# Shaping a minibinder for a FAS1-like dehydratase domain

A proline, the second of two in a row, sat in a loop just ahead of a helix at the site studied here, which also took in a stretch of β-strand. The target was a FAS1-like dehydratase domain-containing protein from Pseudonocardiaceae, and the binder had 73 residues. Every structure and effect on binding came from prediction and should be read as a plausible guess, since nothing was measured.

Target sequence: MYQVGREKIREFADAIGDPQPMYRDADAAKAAGHPDVIAPPTFVMVLFNSYALEAVVRDEGLGLHYDRMVHGDMSFDYARPVQAGDRLAVTTHIDEIMSRAGNDFLILRADIDTADGERVVTAKAQLVVRGE

Starting binder: SAEKYRITIRMGGLRVRFTLDGNNLTPEVENEDDEELSEEEEEAMKEEVEELARQAKPILKAMKKKAKARRKR

The binder's first strand, including residues 6 to 11, paired with the target's strand around Met74 and Phe76. Its helix ran from the target's Asp18 and Pro41 toward Val70. All mutations were in the binder, and each variant was built on and compared with the working design, the best found up to that point.

## 1. p.Ile7Leu/p.Lys66Arg

With p.Ile7Leu/p.Lys66Arg, the binder's predicted hold on the target became tighter. On the strand, Ile7 had rested against the target's Phe76, whereas leucine reached Met74 as well. On the helix, Lys66 had only grazed the target, but arginine hydrogen-bonded to the target's Tyr66 and the backbone of Met69. Arginine's broad, hydrogen-rich tip suits exposed carbonyls. Either mutation could have helped, and both entered the working design.

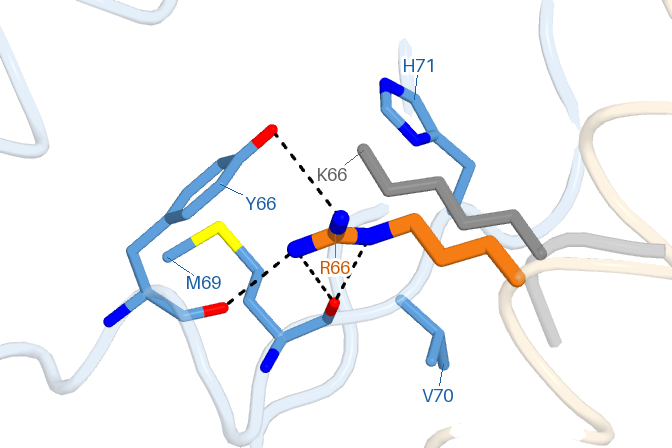
The p.Lys66Arg mutation beside target Tyr66, Met69, Val70 and His71, with the old side chain gray, the new one orange and target residues blue. Each close-up shows one of several predicted models, with close polar atoms joined by dashes; only those that persist from model to model count as bonds in the text.

## 2. p.Arg6Lys/p.Ala67Val/p.Arg70Tyr

The variant p.Arg6Lys/p.Ala67Val/p.Arg70Tyr was a large predicted regression from the working design. Lysine at strand position 6 kept the backbone pairing but lost the salt bridge to the target's Asp73. On the helix, valine touched the target's Val70 as alanine had, and tyrosine added contact with its Arg68 and Met69. The missing salt bridge was a plausible cause, though it was not isolated.

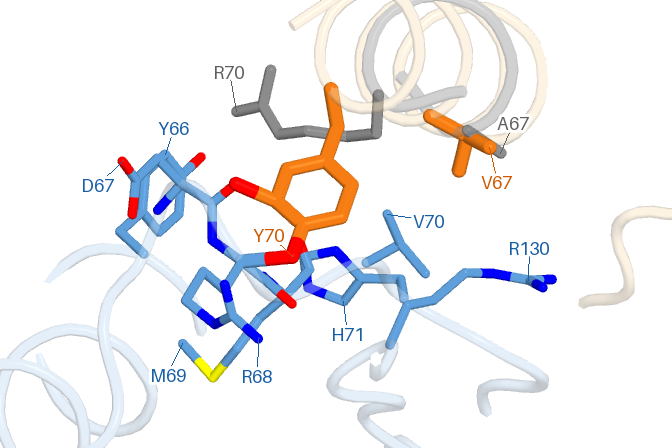
The p.Ala67Val and p.Arg70Tyr mutations near target Asp67, Arg68, Met69 and Val70.

## 3. p.Arg10Lys/p.Ile59Met/p.Arg66Lys

Against the working design, p.Arg10Lys/p.Ile59Met/p.Arg66Lys roughly tied on predicted binding. Lys10 gave up the salt bridge to the target's Asp77, and Lys66 made no lasting contact. Flexible Met59, however, extended from the helix beyond the target's Thr42 and Met45 to Met74 and Phe76. Added hydrophobic contact may have offset the polar losses. The mutations were not kept.

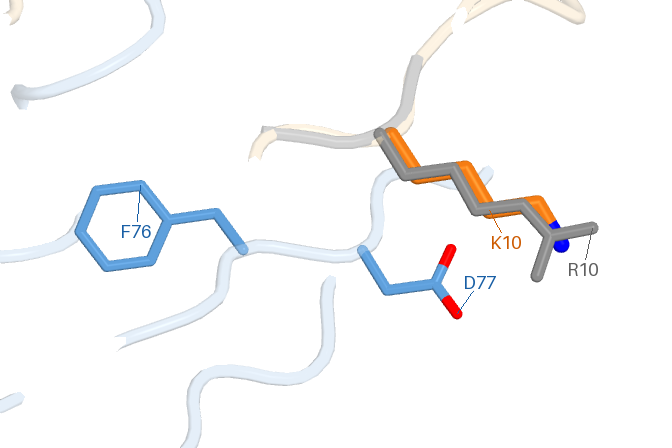
The p.Arg10Lys mutation beside target Phe76 and Asp77.

## 4. p.Leu52Glu/p.Arg66Ser

After p.Leu52Glu/p.Arg66Ser, the complex was expected to form far less readily, and the binder could not be placed reliably. Leu52 had lain against the target's Pro41, whose nonpolar ring offers a carboxylate nothing in return for shedding water. Serine was also probably too short to reach the backbone that the binder's Arg66 had bonded.

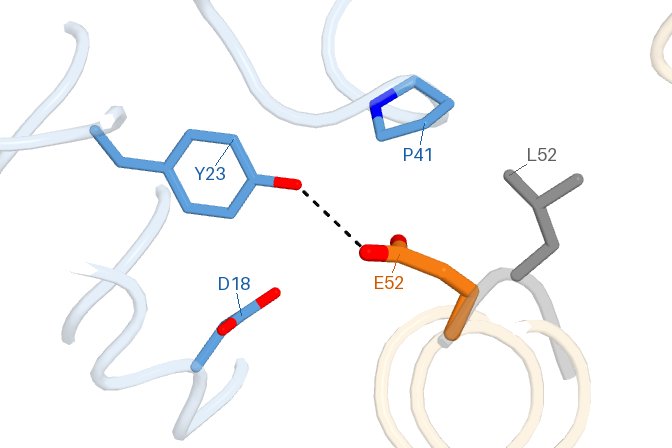
The p.Leu52Glu mutation near target Asp18, Tyr23 and Pro41.

## 5. p.Met63Trp

The single mutation p.Met63Trp tightened the predicted hold on the target. From the helix, Met63 had touched the target's His71 and Met74; tryptophan kept these and reached Met45. The binder's Arg6 gained backbone pairing with target Gly72 and its Ile9 met Pro41, although its Ile59 lost Met45. The broad indole ring presumably filled the space beside the target's strand more fully. This became the working design.

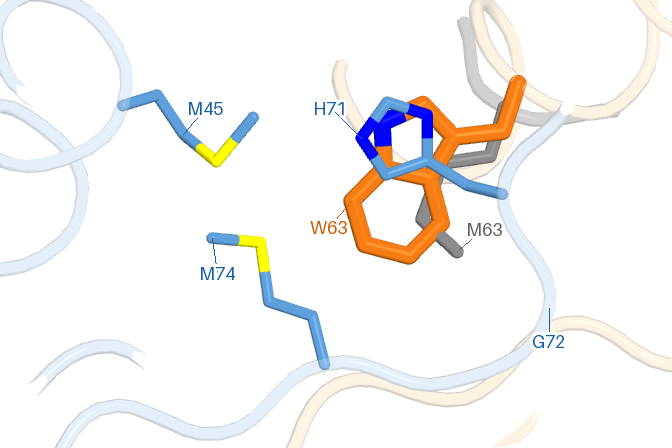
The p.Met63Trp mutation among target Met45, His71, Gly72 and Met74.

## 6. p.Thr8Ile

For p.Thr8Ile, the prediction was a regression from the working design. Like threonine, isoleucine paired with the backbone of the target's Met74 and Phe76 and touched Ser75, so the local contacts did not explain the decline. Elsewhere, the binder's Arg6 lost target Gly72 and its Ile9 lost Pro41. A polar side chain may be a better neighbour for the target's serine.

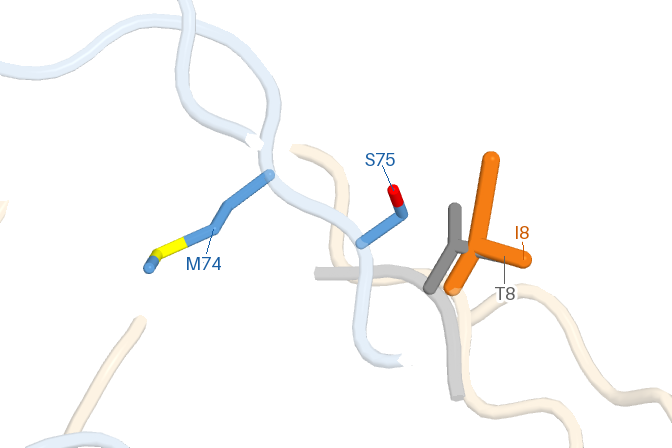
The p.Thr8Ile mutation beside target Met74 and Ser75.

## 7. p.Leu7Gly/p.Arg66Lys

Against the working design, p.Leu7Gly/p.Arg66Lys likely lost heavily on binding, and no dependable arrangement emerged. Glycine removed the side chain that had met the target's Met74 and Phe76, and its flexibility tends to destabilize strands. Because Lys66 had been compatible with a docked binder in variant 3, glycine was the stronger suspect.

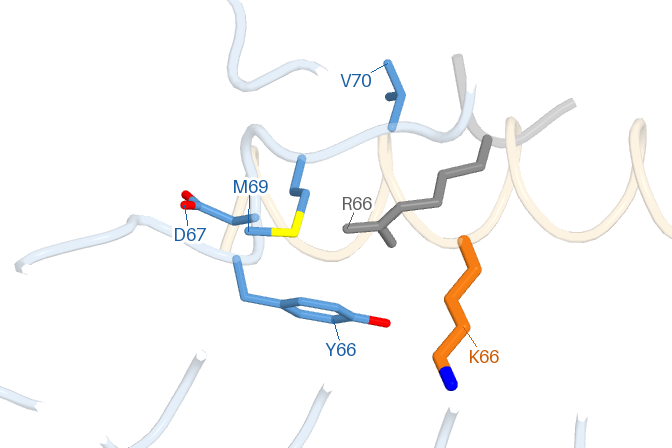
The p.Arg66Lys mutation near target Tyr66, Asp67, Met69 and Val70, with the variant laid onto the earlier design's pose.

## 8. p.Tyr5Leu/p.Glu51Tyr/p.Arg71Lys

With p.Tyr5Leu/p.Glu51Tyr/p.Arg71Lys, the modelled complex formed much less readily. Leu5 settled against the target's Gly72, which tyrosine had only brushed, and position 71 stayed peripheral. Tyr51 kept a hydrogen bond to the target's Tyr23 and removed a like-charge pairing with Asp18. Those changes looked harmless and left the drop unexplained, though the binder's Ile9 did lose target Pro41 and Phe76.

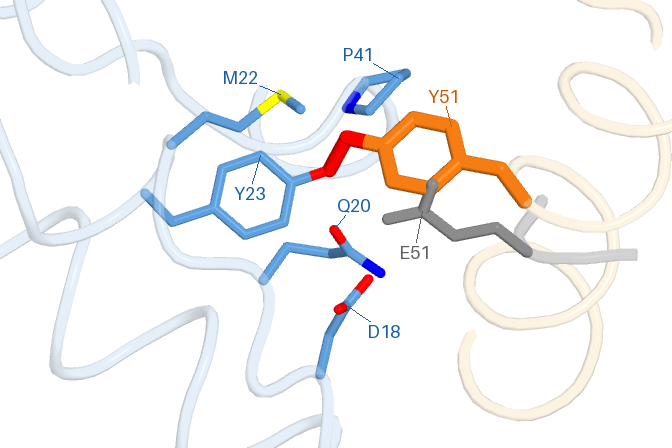
The p.Glu51Tyr mutation near target Asp18, Gln20 and Tyr23.

## 9. p.Arg6Pro/p.Arg10Lys

Under p.Arg6Pro/p.Arg10Lys, the predicted hold was far looser, with the binder's position left uncertain. Arg6 had paired with the backbone of the target's Gly72 and Met74 and formed a salt bridge with Asp73. Proline lacks both the amide hydrogen and the charge for that role. It probably did more harm than Lys10, which had appeared in a tie.

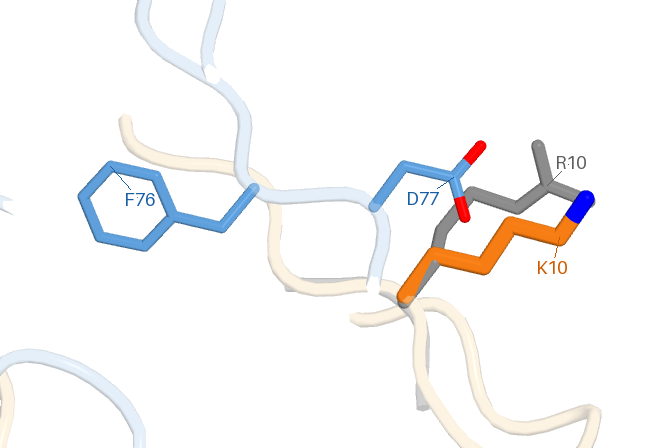
The p.Arg10Lys mutation next to target Phe76 and Asp77.

## 10. p.Leu7Ile/p.Ala56Arg/p.Arg71Ile

The variant p.Leu7Ile/p.Ala56Arg/p.Arg71Ile marked a steep predicted regression and yielded no trustworthy docking. Ile7 had docked in the starting binder, and Arg71 had only skimmed the target's Arg130. Ala56 lay just within reach of the target's Thr42, so a long, charged arginine there may have crowded the interface, although the mutations were not tested separately.

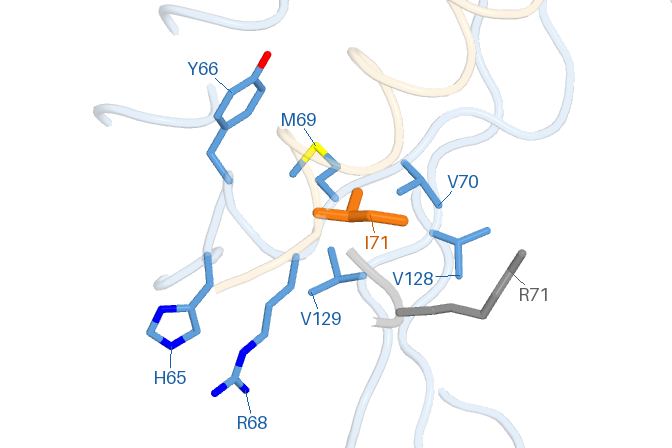
The p.Arg71Ile mutation near target Tyr66, Arg68, Met69 and Val70, with the variant superimposed on the earlier design's pose.

## 11. p.Tyr5Ser/p.Leu52Met

Compared with the working design, p.Tyr5Ser/p.Leu52Met likely lost by a wide margin on binding. Serine gave up tyrosine's faint contact with the target's His71 and Gly72, and methionine only grazed Pro41, where leucine had sat firmly. The binder's Arg6 also lost target Gly72, and its Arg66 lost target Tyr66. Leucine's branched shape may fit the proline better, but the loss at position 5 could equally have mattered.

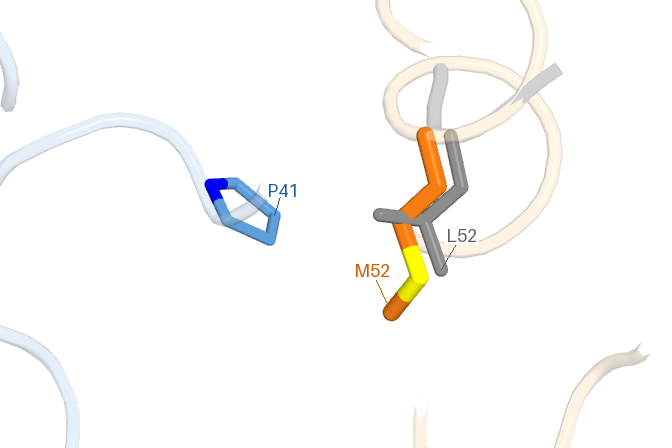
The p.Leu52Met mutation beside target Pro41.

## 12. p.Leu52Ser/p.Gln55Glu

After p.Leu52Ser/p.Gln55Glu, the complex was predicted to form far less readily, and no reliable binding mode was found. Gln55 had touched the target's Ile16 and hydrogen-bonded to Asp18, Tyr23 and Thr42. Glutamate cannot donate hydrogen bonds as the amide does, and would likely repel Asp18. Small, polar serine would also leave the target's Pro41 less covered.

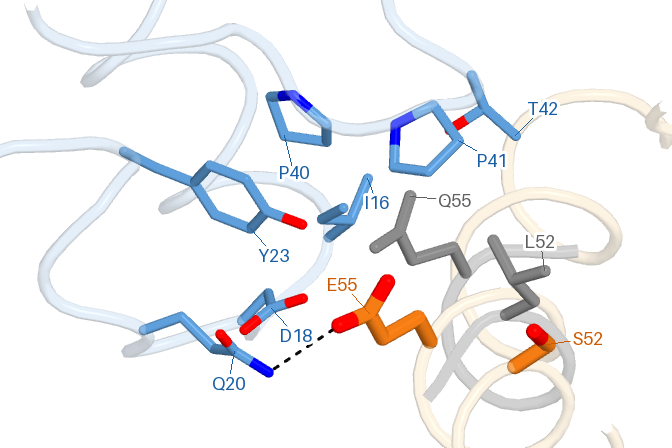
The p.Leu52Ser and p.Gln55Glu mutations near target Ile16, Asp18, Tyr23, Pro41 and Thr42.

## 13. p.Ala2Tyr/p.Thr8Gln

With p.Ala2Tyr/p.Thr8Gln, the predicted hold was neither appreciably tighter nor looser. Position 2, in a loop, stayed clear of the target. Gln8 preserved the backbone pairing and the contact with the target's Ser75. Set beside variant 6, this suggested that position 8 accepted polar residues more easily than a hydrophobic one. The working design stayed as it was.

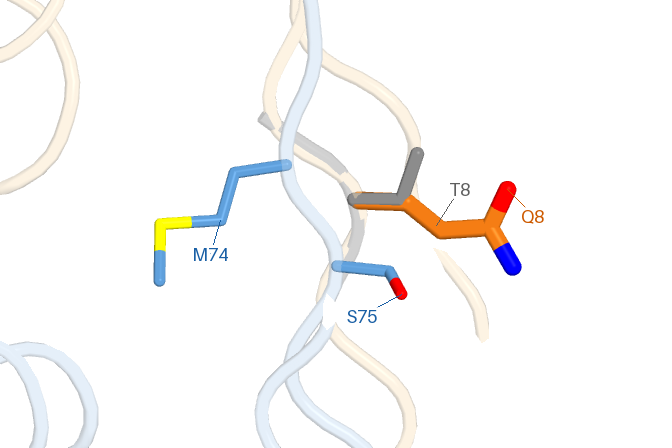
The p.Thr8Gln mutation beside target Met74 and Ser75.

## 14. p.Arg6Lys/p.Leu7Glu/p.Arg66Met

The prediction for p.Arg6Lys/p.Leu7Glu/p.Arg66Met was a severe regression, without a credible placement of the binder. Glutamate brought charge to where leucine had met the target's hydrophobic Met74 and Phe76. Methionine could not supply the side-chain hydrogen bonds of the binder's Arg66, and Lys6 had earlier failed to bridge to target Asp73. Any of these could have contributed.

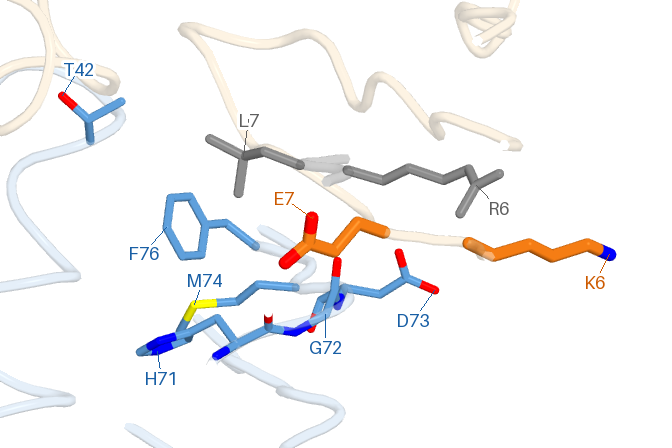
The p.Arg6Lys and p.Leu7Glu mutations near target Asp73, Met74 and Phe76, with the variant laid onto the earlier design's pose.

## 15. p.Arg10Lys/p.Trp63Leu

Against the working design, p.Arg10Lys/p.Trp63Leu likely lost badly on binding. Lys10 again lacked the salt bridge to the target's Asp77. Leu63 retained the target's His71 and Met74 but fell short of Met45, and the binder's Ile9 lost Pro41 and Phe76. Together with variant 5, this pointed to a preference for a large ring at position 63, though lysine may have shared the blame.

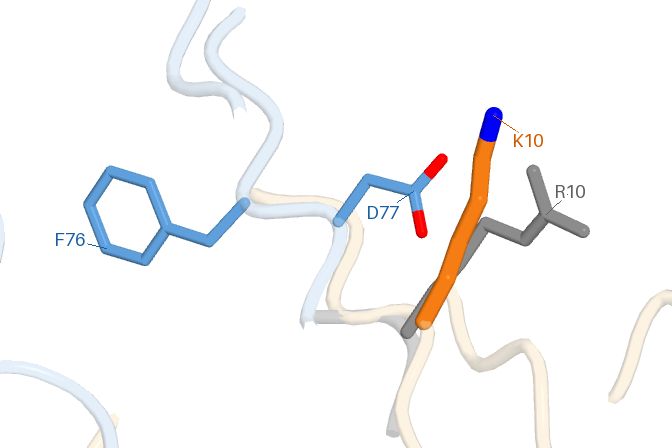
The p.Arg10Lys mutation alongside target Phe76 and Asp77.

## 16. p.Ile9Ala

With p.Ile9Ala alone, the complex was expected to form much less readily, and the binder had no well-defined position. Ile9 had spanned the target's Pro41 and Phe76, linking the loop to the strand. Alanine probably left a hydrophobic gap there, and it also favors strand structure less than isoleucine does.

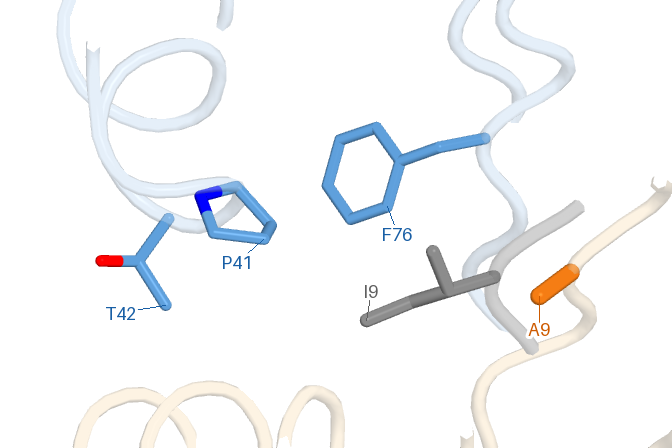
The p.Ile9Ala mutation near target Pro41, Thr42 and Phe76.

## 17. p.Tyr5Phe/p.Met11Ser/p.Arg66Phe

The mutations p.Tyr5Phe/p.Met11Ser/p.Arg66Phe greatly loosened the predicted hold, leaving the docking unresolved. Met11 had covered the target's Pro41 and Tyr78, probably beyond serine's reach. Phe66 had no side-chain donors for the backbone of target Tyr66 and Met69. Removing the hydroxyl from peripheral Tyr5 seemed the mildest change, but the effects could not be separated.

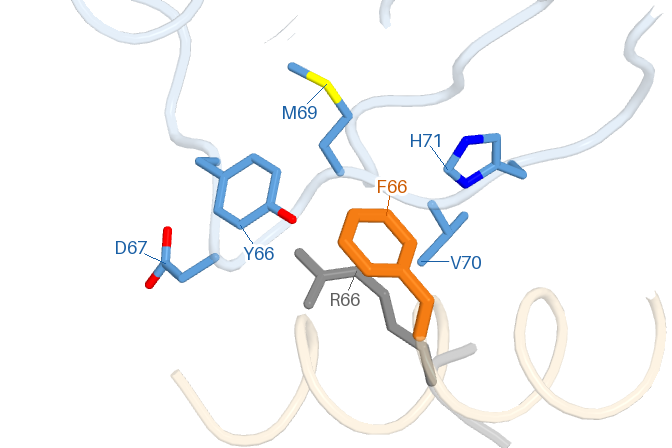
The p.Arg66Phe mutation near target Tyr66, Asp67, Met69 and Val70, with the variant superimposed on the earlier design's pose.

## 18. p.Leu7Ile/p.Glu51Asn/p.Ile59Leu

The variant p.Leu7Ile/p.Glu51Asn/p.Ile59Leu was a major predicted regression. Ile7 kept the target's Met74 and Phe76, and Leu59 added Met45. Asn51 hydrogen-bonded to the target's Gln20 instead of Tyr23, while the binder's Ile9 lost target Phe76 and its Arg66 lost target Tyr66. No single change clearly explained the decline. As in variant 8, removing the negative charge near target Asp18 brought no overall benefit.

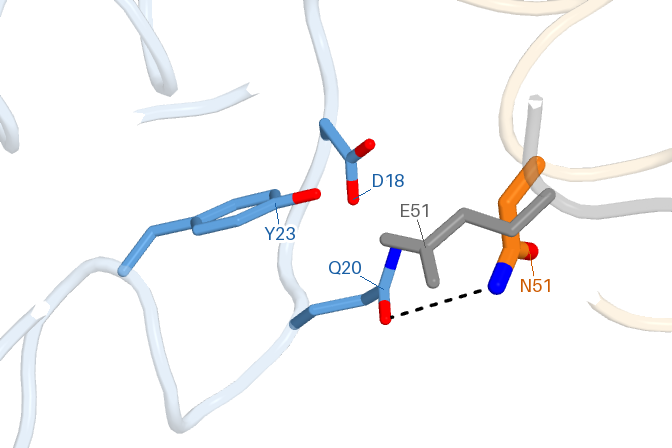
The p.Glu51Asn mutation near target Asp18, Gln20 and Tyr23.

## 19. p.Glu48Phe/p.Arg70Val/p.Arg73Gln

Against the working design, p.Glu48Phe/p.Arg70Val/p.Arg73Gln likely won on binding. Glu48 had made no lasting contact, whereas phenylalanine reached from the helix to the target's Pro41; aromatic rings often nestle against proline. The binder's Val70 gave up arginine's hydrogen bond to the backbone of target Asp67 but touched the target's Arg68, Val70 and Arg130. The binder's Arg66 picked up a bond to that backbone, and its Glu3 formed a salt bridge with target Arg130.

Gln73 only brushed the target. Shedding positive charge near the target's arginines may have helped, as may the new ring, but none of the mutations was isolated. All were carried forward.

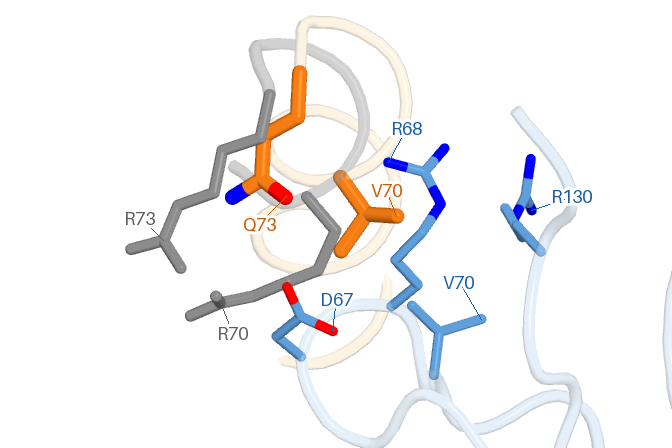
The p.Arg70Val and p.Arg73Gln mutations near target Asp67, Arg68, Val70 and Arg130.

## What the target favored

Variant 19 was the best design overall and was predicted to bind far better than the start, with a confidently modelled interface. It carried p.Ile7Leu/p.Glu48Phe/p.Met63Trp/p.Lys66Arg/p.Arg70Val/p.Arg73Gln.

Final binder: SAEKYRLTIRMGGLRVRFTLDGNNLTPEVENEDDEELSEEEEEAMKEFVEELARQAKPILKAWKKRAKAVRKQ

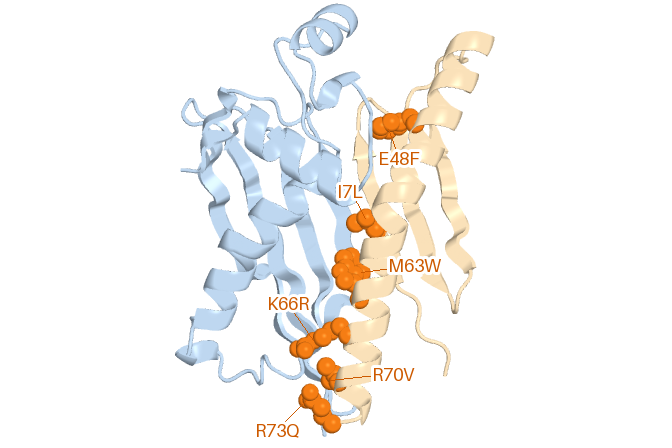
The whole final complex, with the target pale blue, the binder pale orange and side chains that differ from the start shown as orange spheres.

The predictions favored a binder strand paired with the target's backbone from Gly72 to Tyr78. Its side chains alternated: Leu7, Ile9 and Met11 supplied hydrophobic bulk toward the target's Met74, Phe76, Pro41 and Tyr78, while Arg6 and Arg10 met the target's Asp73 and Asp77, with a polar residue between them at position 8.

On the binder's helix, they favored Phe48 and Leu52 over the target's Pro41, a neutral amide at 55 for target Asp18 and Thr42, and a hydrophobic residue at 59. Farther along, they favored tryptophan at 63 against target His71 and Met74, arginine at 66 for the target's exposed backbone, and valine at 70 near its arginines. The evidence was most direct for binder positions 8, 9 and 63, each mutated alone.

The predictions argued against shrinking Ile9 or making position 8 hydrophobic. Less certainly, because the mutations came in groups, they disfavored proline or glycine in the binder's strand, negative charge at 7, 52 or 55, arginine at 56, and replacing Tyr5, Arg6, Met11, Glu51 or Leu52.